The starting design is a 90-residue minibinder against a dipeptidase from Pancrustacea. All structures and binding outcomes here come from computation, not experiment.

Target: MHLRFRHNDFPWNLRNFVHNEVDAFNFSADLRQVAPWNLSRWSHTDLPRLRQGRVGAQFWAAYVPCKSQWMDAVPLSLEQIDVVRRLVQQYPQYLTFATSAQDIVDAHKSGRIASLLGVEGGHSLGNSLAVLRTFYRSGVRYLTLTHTCDTPW

Starting binder: HDDDDGGELPLLIIVGPYPTEADARRSARERRDWYQRRLGAENSRVRVTARAVRAAGDVVYAAVSDLSPDDLQSRYVAEVFIHNLGRPPR

Predicted starting complex, target first:
Amino acid sequence: MHLRFRHNDFPWNLRNFVHNEVDAFNFSADLRQVAPWNLSRWSHTDLPRLRQGRVGAQFWAAYVPCKSQWMDAVPLSLEQIDVVRRLVQQYPQYLTFATSAQDIVDAHKSGRIASLLGVEGGHSLGNSLAVLRTFYRSGVRYLTLTHTCDTPW
Amino acid sequence: HDDDDGGELPLLIIVGPYPTEADARRSARERRDWYQRRLGAENSRVRVTARAVRAAGDVVYAAVSDLSPDDLQSRYVAEVFIHNLGRPPR
Repeated sequence: MHLRFRHNDFPWNLRNFVHNEVDAFNFSADLRQVAPWNLSRWSHTDLPRLRQGRVGAQFWAAYVPCKSQWMDAVPLSLEQIDVVRRLVQQYPQYLTFATSAQDIVDAHKSGRIASLLGVEGGHSLGNSLAVLRTFYRSGVRYLTLTHTCDTPW
Repeated sequence: HDDDDGGELPLLIIVGPYPTEADARRSARERRDWYQRRLGAENSRVRVTARAVRAAGDVVYAAVSDLSPDDLQSRYVAEVFIHNLGRPPR
């Protein structure tokens, strides 16, 4: 079996479109047909698209905007981590939380998508060992620290 | 047996991008030393590694983790992810 890994910023869309209420929409639906999801070029995923893509493992990324680096980066990240865990719990027939290589194998054997946590844009977070340990214990396995908050990248 | 240590994925920290591979290597060494000093003091089994990596589109990053060379499954996952960097959906 070939594991196809992807990452996405869907947790940020959950915050913006449904205020972190995983019950307020149907992730099993084709969100290309559902407002407001269909109005955004950045609405990249739903269960039909993940299943059609034969995704074996998905990093769900908490996004930290540049404005948040000095103020609320930690609570913003924790809210997105929480909403991902709740999304995974709501669709247990299709998604399962994963923190190890064995978890990914087990998800594949059960026909589920291994769902892993990441944090992107967490430039200020990399300077606190306590935050890093807390994120790791919460299941985070991937973190990007960008230097380019003042650039258009 | 060794399989009960069972491939917990390490925290993979990606820093960048950098304009040159030399800049990425310097950042990787600085971050590795910073993390190793603090984590290693608490747990002598921790070995932080860091290296410069070239991702898709010739973009260069520093990758920092506590990957063990002997944990092939976790290494494979990290290498697949690193290889796909540079394709941001942003």

The binder's first strand pairs with the target through backbone hydrogen bonds from Leu12 and Ile14 to target Arg141, Leu143 and Leu145. Binder Leu11 nestles among target Leu132, Tyr136, Val140, Arg141 and Tyr142. The binder's first helix lies against target Leu129 and its neighbors, while its N-terminal loop runs along target Thr99 to Ala101. Each mutant carries replacements in the binder and is compared with the baseline, the best design so far.

## Mutant 1

If we introduce Y18L/Q73L, should we expect the binder to improve?

Result: No, expect a large decline. In the baseline, binder Tyr18 lies against and hydrogen-bonds to target His147, and binder Gln73 touches target Ala101. Leucine cannot supply that hydrogen bond, which may matter, but the mutant cannot be placed reliably enough to assign blame.

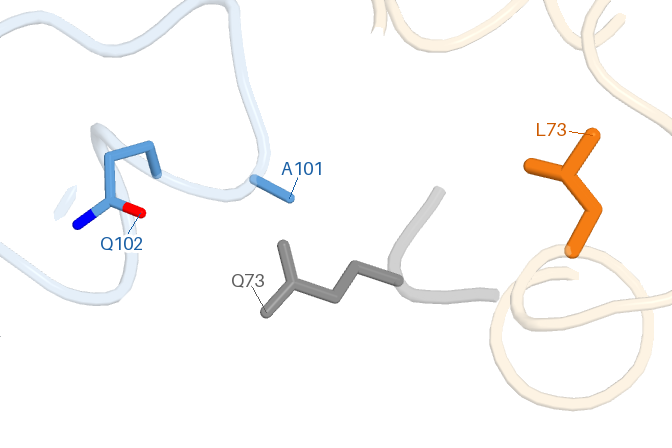
Q73L on the earlier pose near target Ala101 and Gln102, with the old side chain gray, the new one orange and target residues blue. Here and below, any dashes link polar atoms that lie close in one sampled model; the text follows the consensus of the predictions, so the two can differ.

## Mutant 2

Is T20R/V59P an upgrade?

Result: Yes, a predicted upgrade. Neither position holds a steady target contact, before or after. The binder shifts, bringing its Ile13 against target Leu143 and its Leu85 against target Arg133 and Tyr136, while its Glu42 loses a salt bridge to Arg133. Any benefit seems indirect. T20R/V59P is carried forward as the baseline.

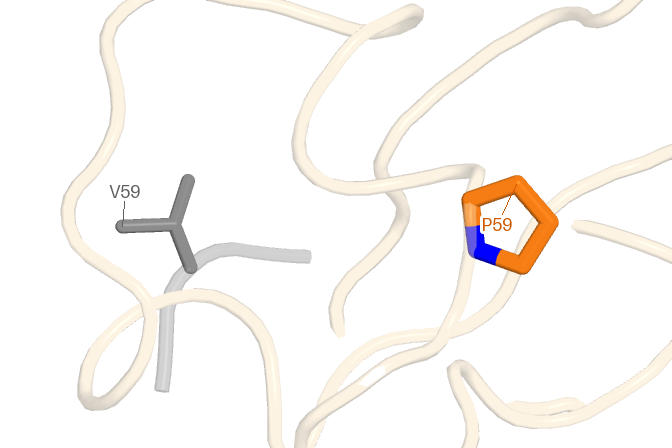
V59P, with the old binder laid onto the new pose and no target residue close enough to draw.

## Mutant 3

Does Y35R/L85A help or hurt?

Result: It hurts predicted binding badly. Binder Tyr35 covers target Leu129 and Leu132 and hydrogen-bonds to the backbone of target Gly126; arginine keeps no steady contact. Alanine at 85 gives up target Arg133 and Tyr136, only grazing Leu145 as the pose shifts. Losing nonpolar cover at both sites plausibly explains the drop.

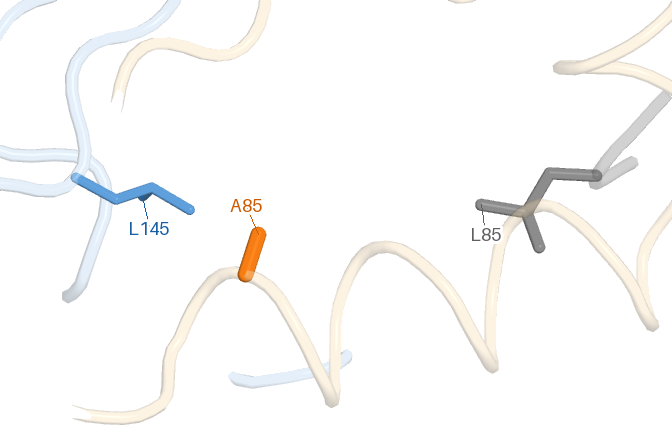
L85A near target Leu145, with the old binder laid onto the new pose.

## Mutant 4

Claim: D2L/I14Y is a better binder than the baseline. Agree or disagree?

Result: Disagree; it is predicted to be about equal. Position 2 stays unengaged. Binder Tyr14 keeps the backbone bonds to target Leu143 and Leu145 and lays its ring against Tyr142 and Thr144. There is evidently room for a ring, though the pair gains nothing overall.

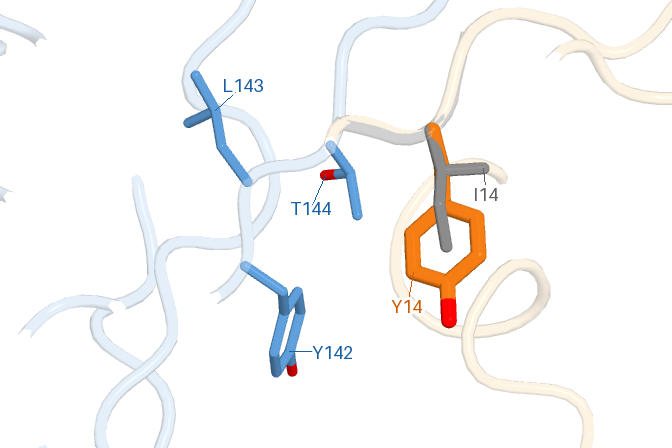
I14Y beside target Tyr142, Leu143 and Thr144.

## Mutant 5

With D2E/R38Y, does the binder become less sticky toward the target?

Result: No, it is modelled as about equally sticky. Position 2 again makes no steady contact. Binder Tyr38 rests on target Leu129, which arginine only brushes, but binder Leu11 loses touch with target Leu132. The small gains and losses may cancel.

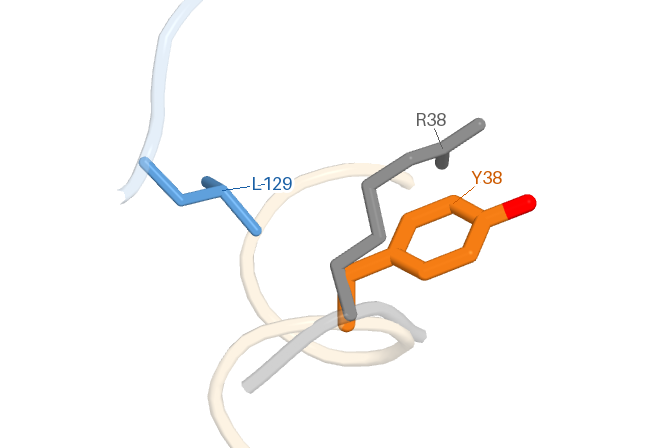
R38Y beside target Leu129.

## Mutant 6

Should I14H/Y35E be considered a gain-of-binding variant?

Result: No, predicted binding is neutral. Binder His14 keeps the strand pairing and adds a hydrogen bond to target Tyr142. Glutamate at 35 loses tyrosine's nonpolar contacts and its bond to target Gly126, but the pose shifts and binder Arg38 bonds to the backbone of target Gly126 and Asn127. These additions may compensate, so losing Tyr35 need not be costly.

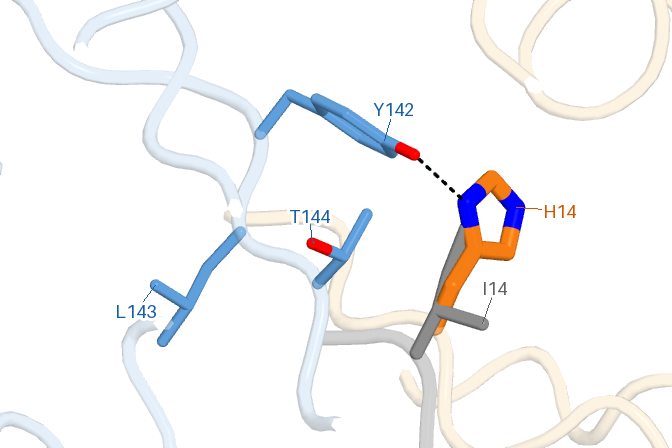
I14H beside target Tyr142, Leu143 and Thr144.

## Mutant 7

If we introduce I14F/G16F, should we expect the binder to improve?

Result: No, expect no meaningful change. Binder Phe14 meets target Tyr142 and Thr144, and binder Phe16 reaches target Thr146. Both keep their backbone hydrogen bonds, suggesting that pairing matters more here than extra side-chain bulk.

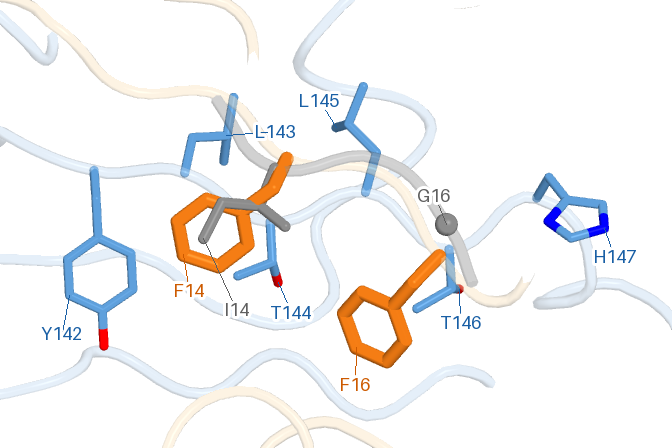
I14F/G16F along target Tyr142 to His147.

## Mutant 8

Is R38L/L39E an upgrade?

Result: No, a predicted downgrade. Binder Leu38 gains contact with target Leu129, but glutamate at 39 loses the contact that leucine makes there. A charge is a poor partner for this greasy residue. Since position 38 tolerates tyrosine, L39E is the likelier cause, though it is not tested alone.

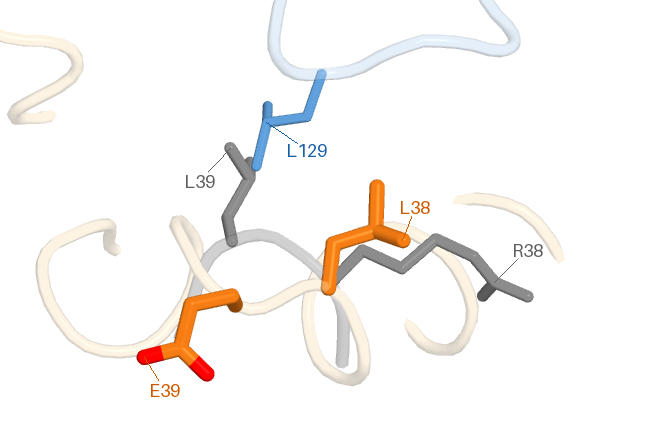
R38L/L39E near target Leu129, with the old binder laid onto the new pose.

## Mutant 9

Does G16T/S65V help or hurt?

Result: It hurts, with a large predicted loss. The binder adopts a different pose, in which its Thr16 touches target Leu145 but lacks glycine's backbone bond to it. Position 65 has no steady contact either way. Phenylalanine fits at 16, so size alone is an unlikely explanation; threonine's branching or an indirect effect of S65V could be responsible.

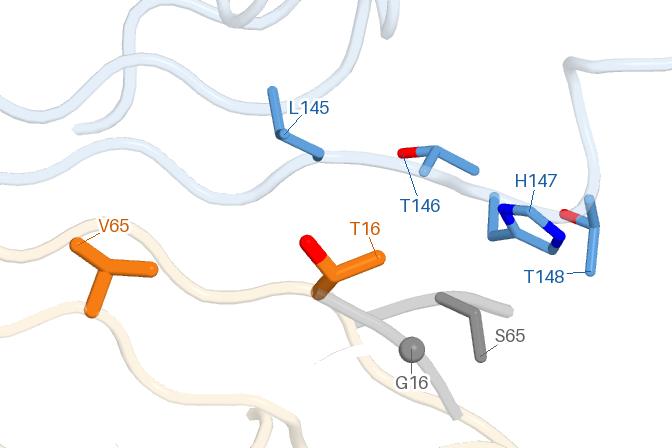
G16T/S65V with target Leu145, Thr146, His147 and Thr148.

## Mutant 10

Claim: V15I/R87K is a better binder than the baseline. Agree or disagree?

Result: Disagree; computed binding is about equal. Isoleucine at 15 leans on target Leu145 just as valine does, and neither arginine nor lysine at 87 engages the target steadily. Both replacements preserve the existing chemistry.

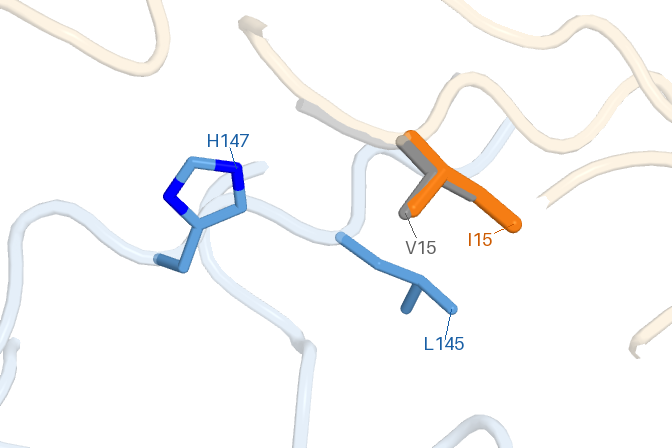
V15I beside target Leu145 and His147.

## Mutant 11

With P10S/S65V, does the binder become less sticky toward the target?

Result: Yes, it is predicted to be much less sticky. Serine at 10, like proline, only skims target Tyr136 and Arg141, and position 65 remains unengaged. Yet the pose shifts, and binder Leu85 leaves target Arg133 and Tyr136. Losing proline may loosen the loop, but S65V now appears in two large declines and is also suspect.

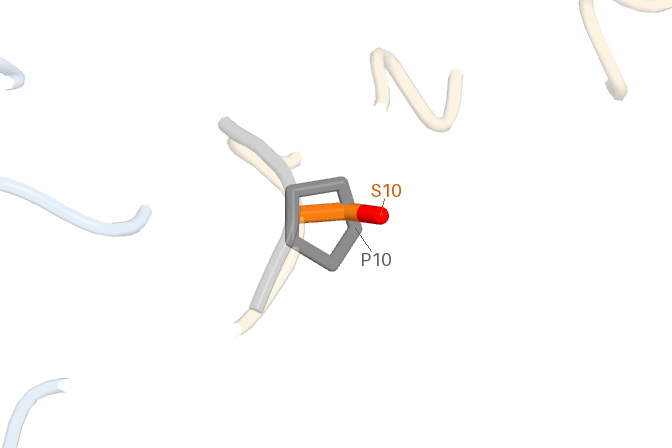
P10S, with no target residue close enough to draw.

## Mutant 12

Should P17T/L67F be considered a gain-of-binding variant?

Result: No, it loses much of its predicted binding. Threonine at 17 drops proline's faint contact with target His147. Binder Phe67 reaches target Leu132, Arg133 and Tyr136, where leucine has no steady contact. However, the pose shifts, and binder Val15 and Gly16 lose their hold on target Leu145. The new contacts may come at the strand's expense.

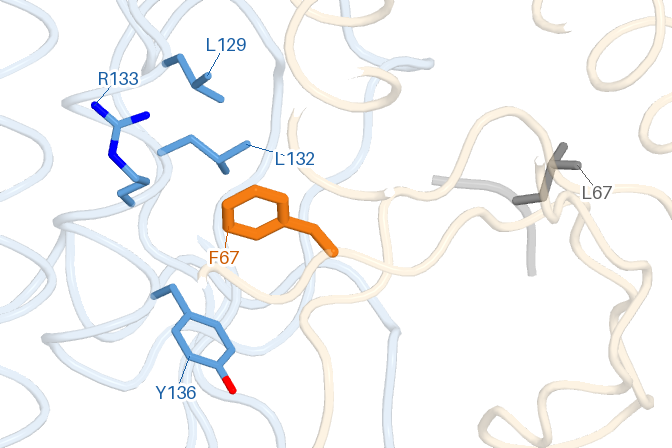
L67F near target Leu129, Leu132, Arg133 and Tyr136, with the old binder laid onto the new pose.

## Mutant 13

If we introduce S27A/R31F, should we expect the binder to improve?

Result: No, expect a decline. Position 27 stays clear of the target, and phenylalanine at 31 loses arginine's slight touch on target Leu145. The pose shifts, again separating binder Val15 and Gly16 from Leu145. These helix positions may help position the strand.

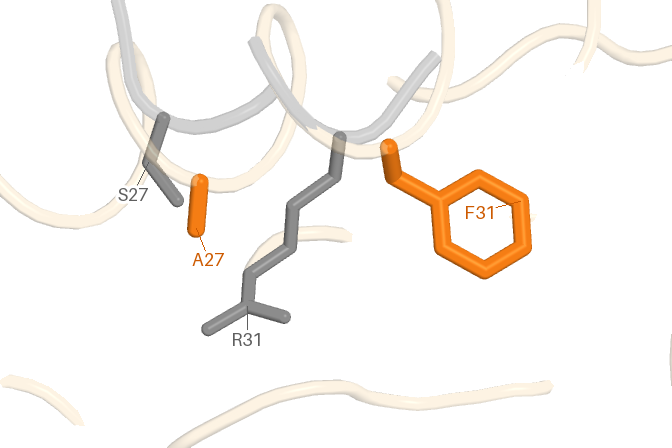
S27A/R31F, with the old binder laid onto the new pose and no target residue close enough to draw.

## Mutant 14

Is E8L/G57D an upgrade?

Result: Yes, the prediction is an upgrade. Position 8 trades a salt bridge with target Arg141 for leucine's contact with target Thr99. Position 57 makes no steady contact, but nearby binder Val60 now meets target Phe59 and Tyr142, and binder Glu42 regains its salt bridge to target Arg133. Added nonpolar contact may outweigh the lost charge pair, though either replacement could be responsible. E8L/G57D joins the baseline.

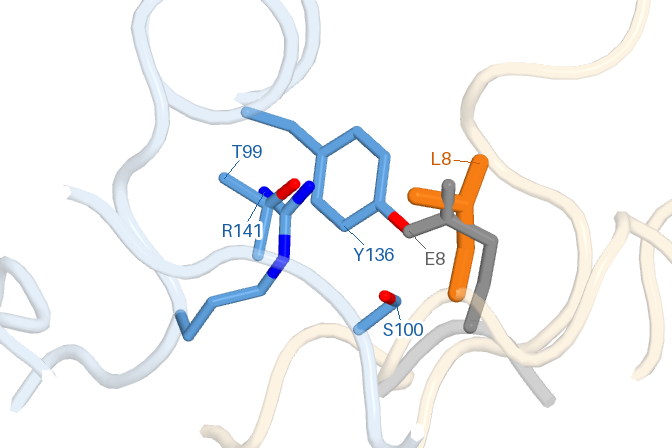
E8L with target Thr99, Ser100, Tyr136 and Arg141.

## Mutant 15

Does G7N/E42D help or hurt?

Result: Neither, according to the prediction. Binder Asn7 keeps the backbone bond to target Ala101 and adds contact with Gln102, although binder Leu8 leaves target Thr99. The shorter aspartate at 42 still pairs with target Arg133, so either acid appears to serve.

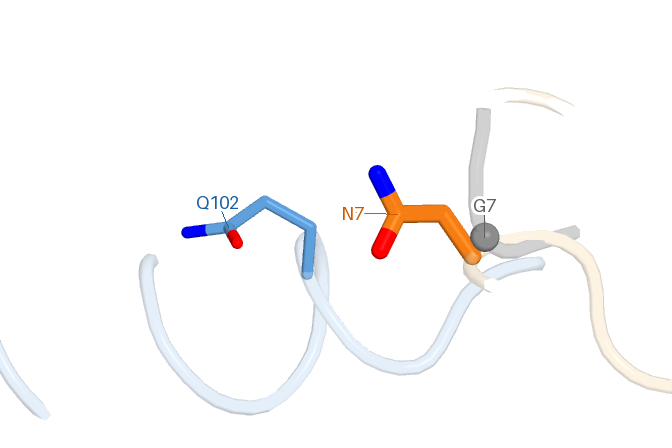
G7N beside target Gln102.

## Mutant 16

Claim: L12Q/I14F is a better binder than the baseline. Agree or disagree?

Result: Disagree; expect about equal binding. Glutamine at 12 loses leucine's contact with target Tyr142, while phenylalanine at 14 picks one up. Both retain their backbone hydrogen bonds, which probably explains the tolerance.

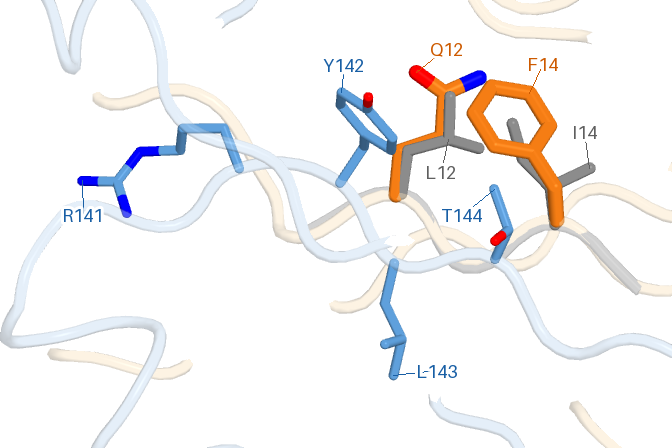
L12Q/I14F along target Arg141 to Thr144.

## Mutant 17

With L11Y/I14M, does the binder become less sticky toward the target?

Result: Yes, it is modelled as less sticky. Binder Tyr11 hydrogen-bonds to the backbone of target Leu132 but loses leucine's contact with target Tyr142. Binder Met14 keeps the strand pairing and touches Tyr142. Given how forgiving position 14 is, the likelier problem is a large, polar-tipped ring in the pocket that Leu11 fills.

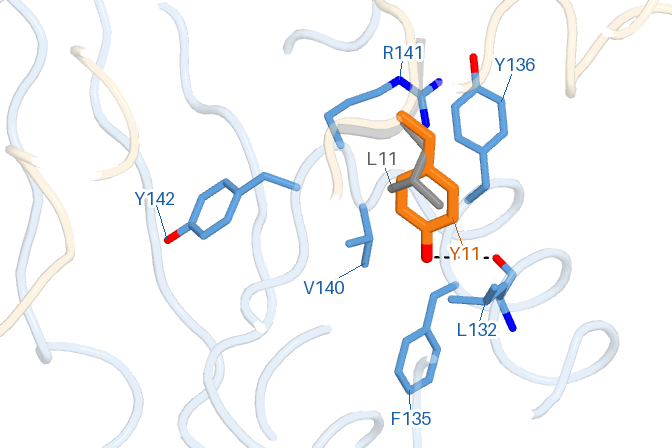
L11Y among target Leu132, Phe135, Tyr136, Val140, Arg141 and Tyr142.

## Mutant 18

Should L11V/D66E be considered a gain-of-binding variant?

Result: No, a large loss of binding is predicted. Valine at 11 reaches only target Tyr136, giving up Leu132, Val140, Arg141 and Tyr142. Position 66 has no steady contact with either acid. An underfilled pocket is the natural inference, although D66E could contribute.

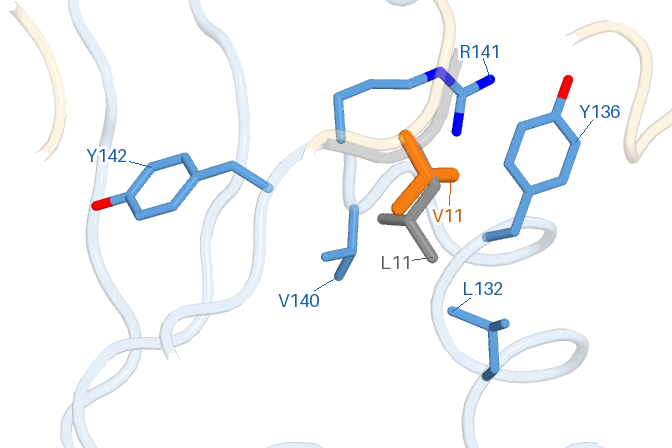
L11V among target Leu132, Tyr136, Val140, Arg141 and Tyr142.

## What this target wants

The best design is mutant 14, which carries E8L/T20R/G57D/V59P. It is predicted to bind far better than the start, with a confidently modelled interface.

Final binder: HDDDDGGLLPLLIIVGPYPREADARRSARERRDWYQRRLGAENSRVRVTARAVRAADDPVYAAVSDLSPDDLQSRYVAEVFIHNLGRPPR

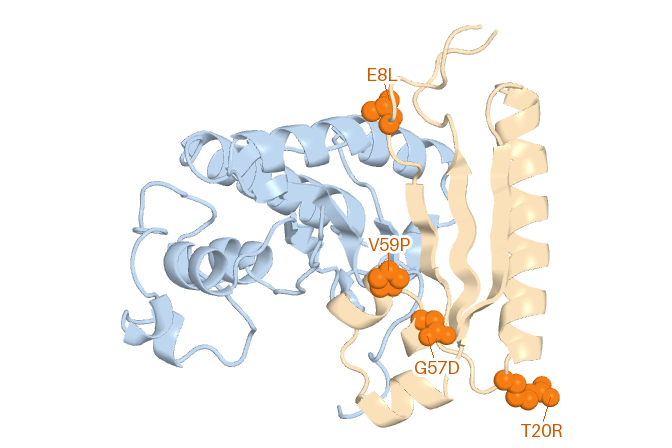
The final complex, with the target pale blue, the binder pale orange and side chains that differ from the start as orange spheres.

The predictions favor a binder strand paired with target Arg141, Leu143 and Leu145, anchored by leucine at binder position 11 in the pocket around target Leu132 and Tyr136. Binder positions 12 and 14 accept varied side chains while their backbone bonds hold, and valine or isoleucine suits position 15.

Around the strand, they favor nonpolar cover: binder Leu39 and Tyr35 at target Leu129, Leu85 at target Arg133 and Tyr136, Val60 at target Phe59 and Tyr142, and Leu8 at target Thr99. An acid at binder position 42 complements target Arg133. Binder Arg20, Asp57 and Pro59 belong to the improved designs without any steady target contact.

Because every replacement comes paired with another, the cautions are inferences. The predictions argue against valine or tyrosine at binder position 11, glutamate at 39, valine at 65, and changes that pull the strand away from target Leu145. Extra contacts alone do not reliably improve predicted binding.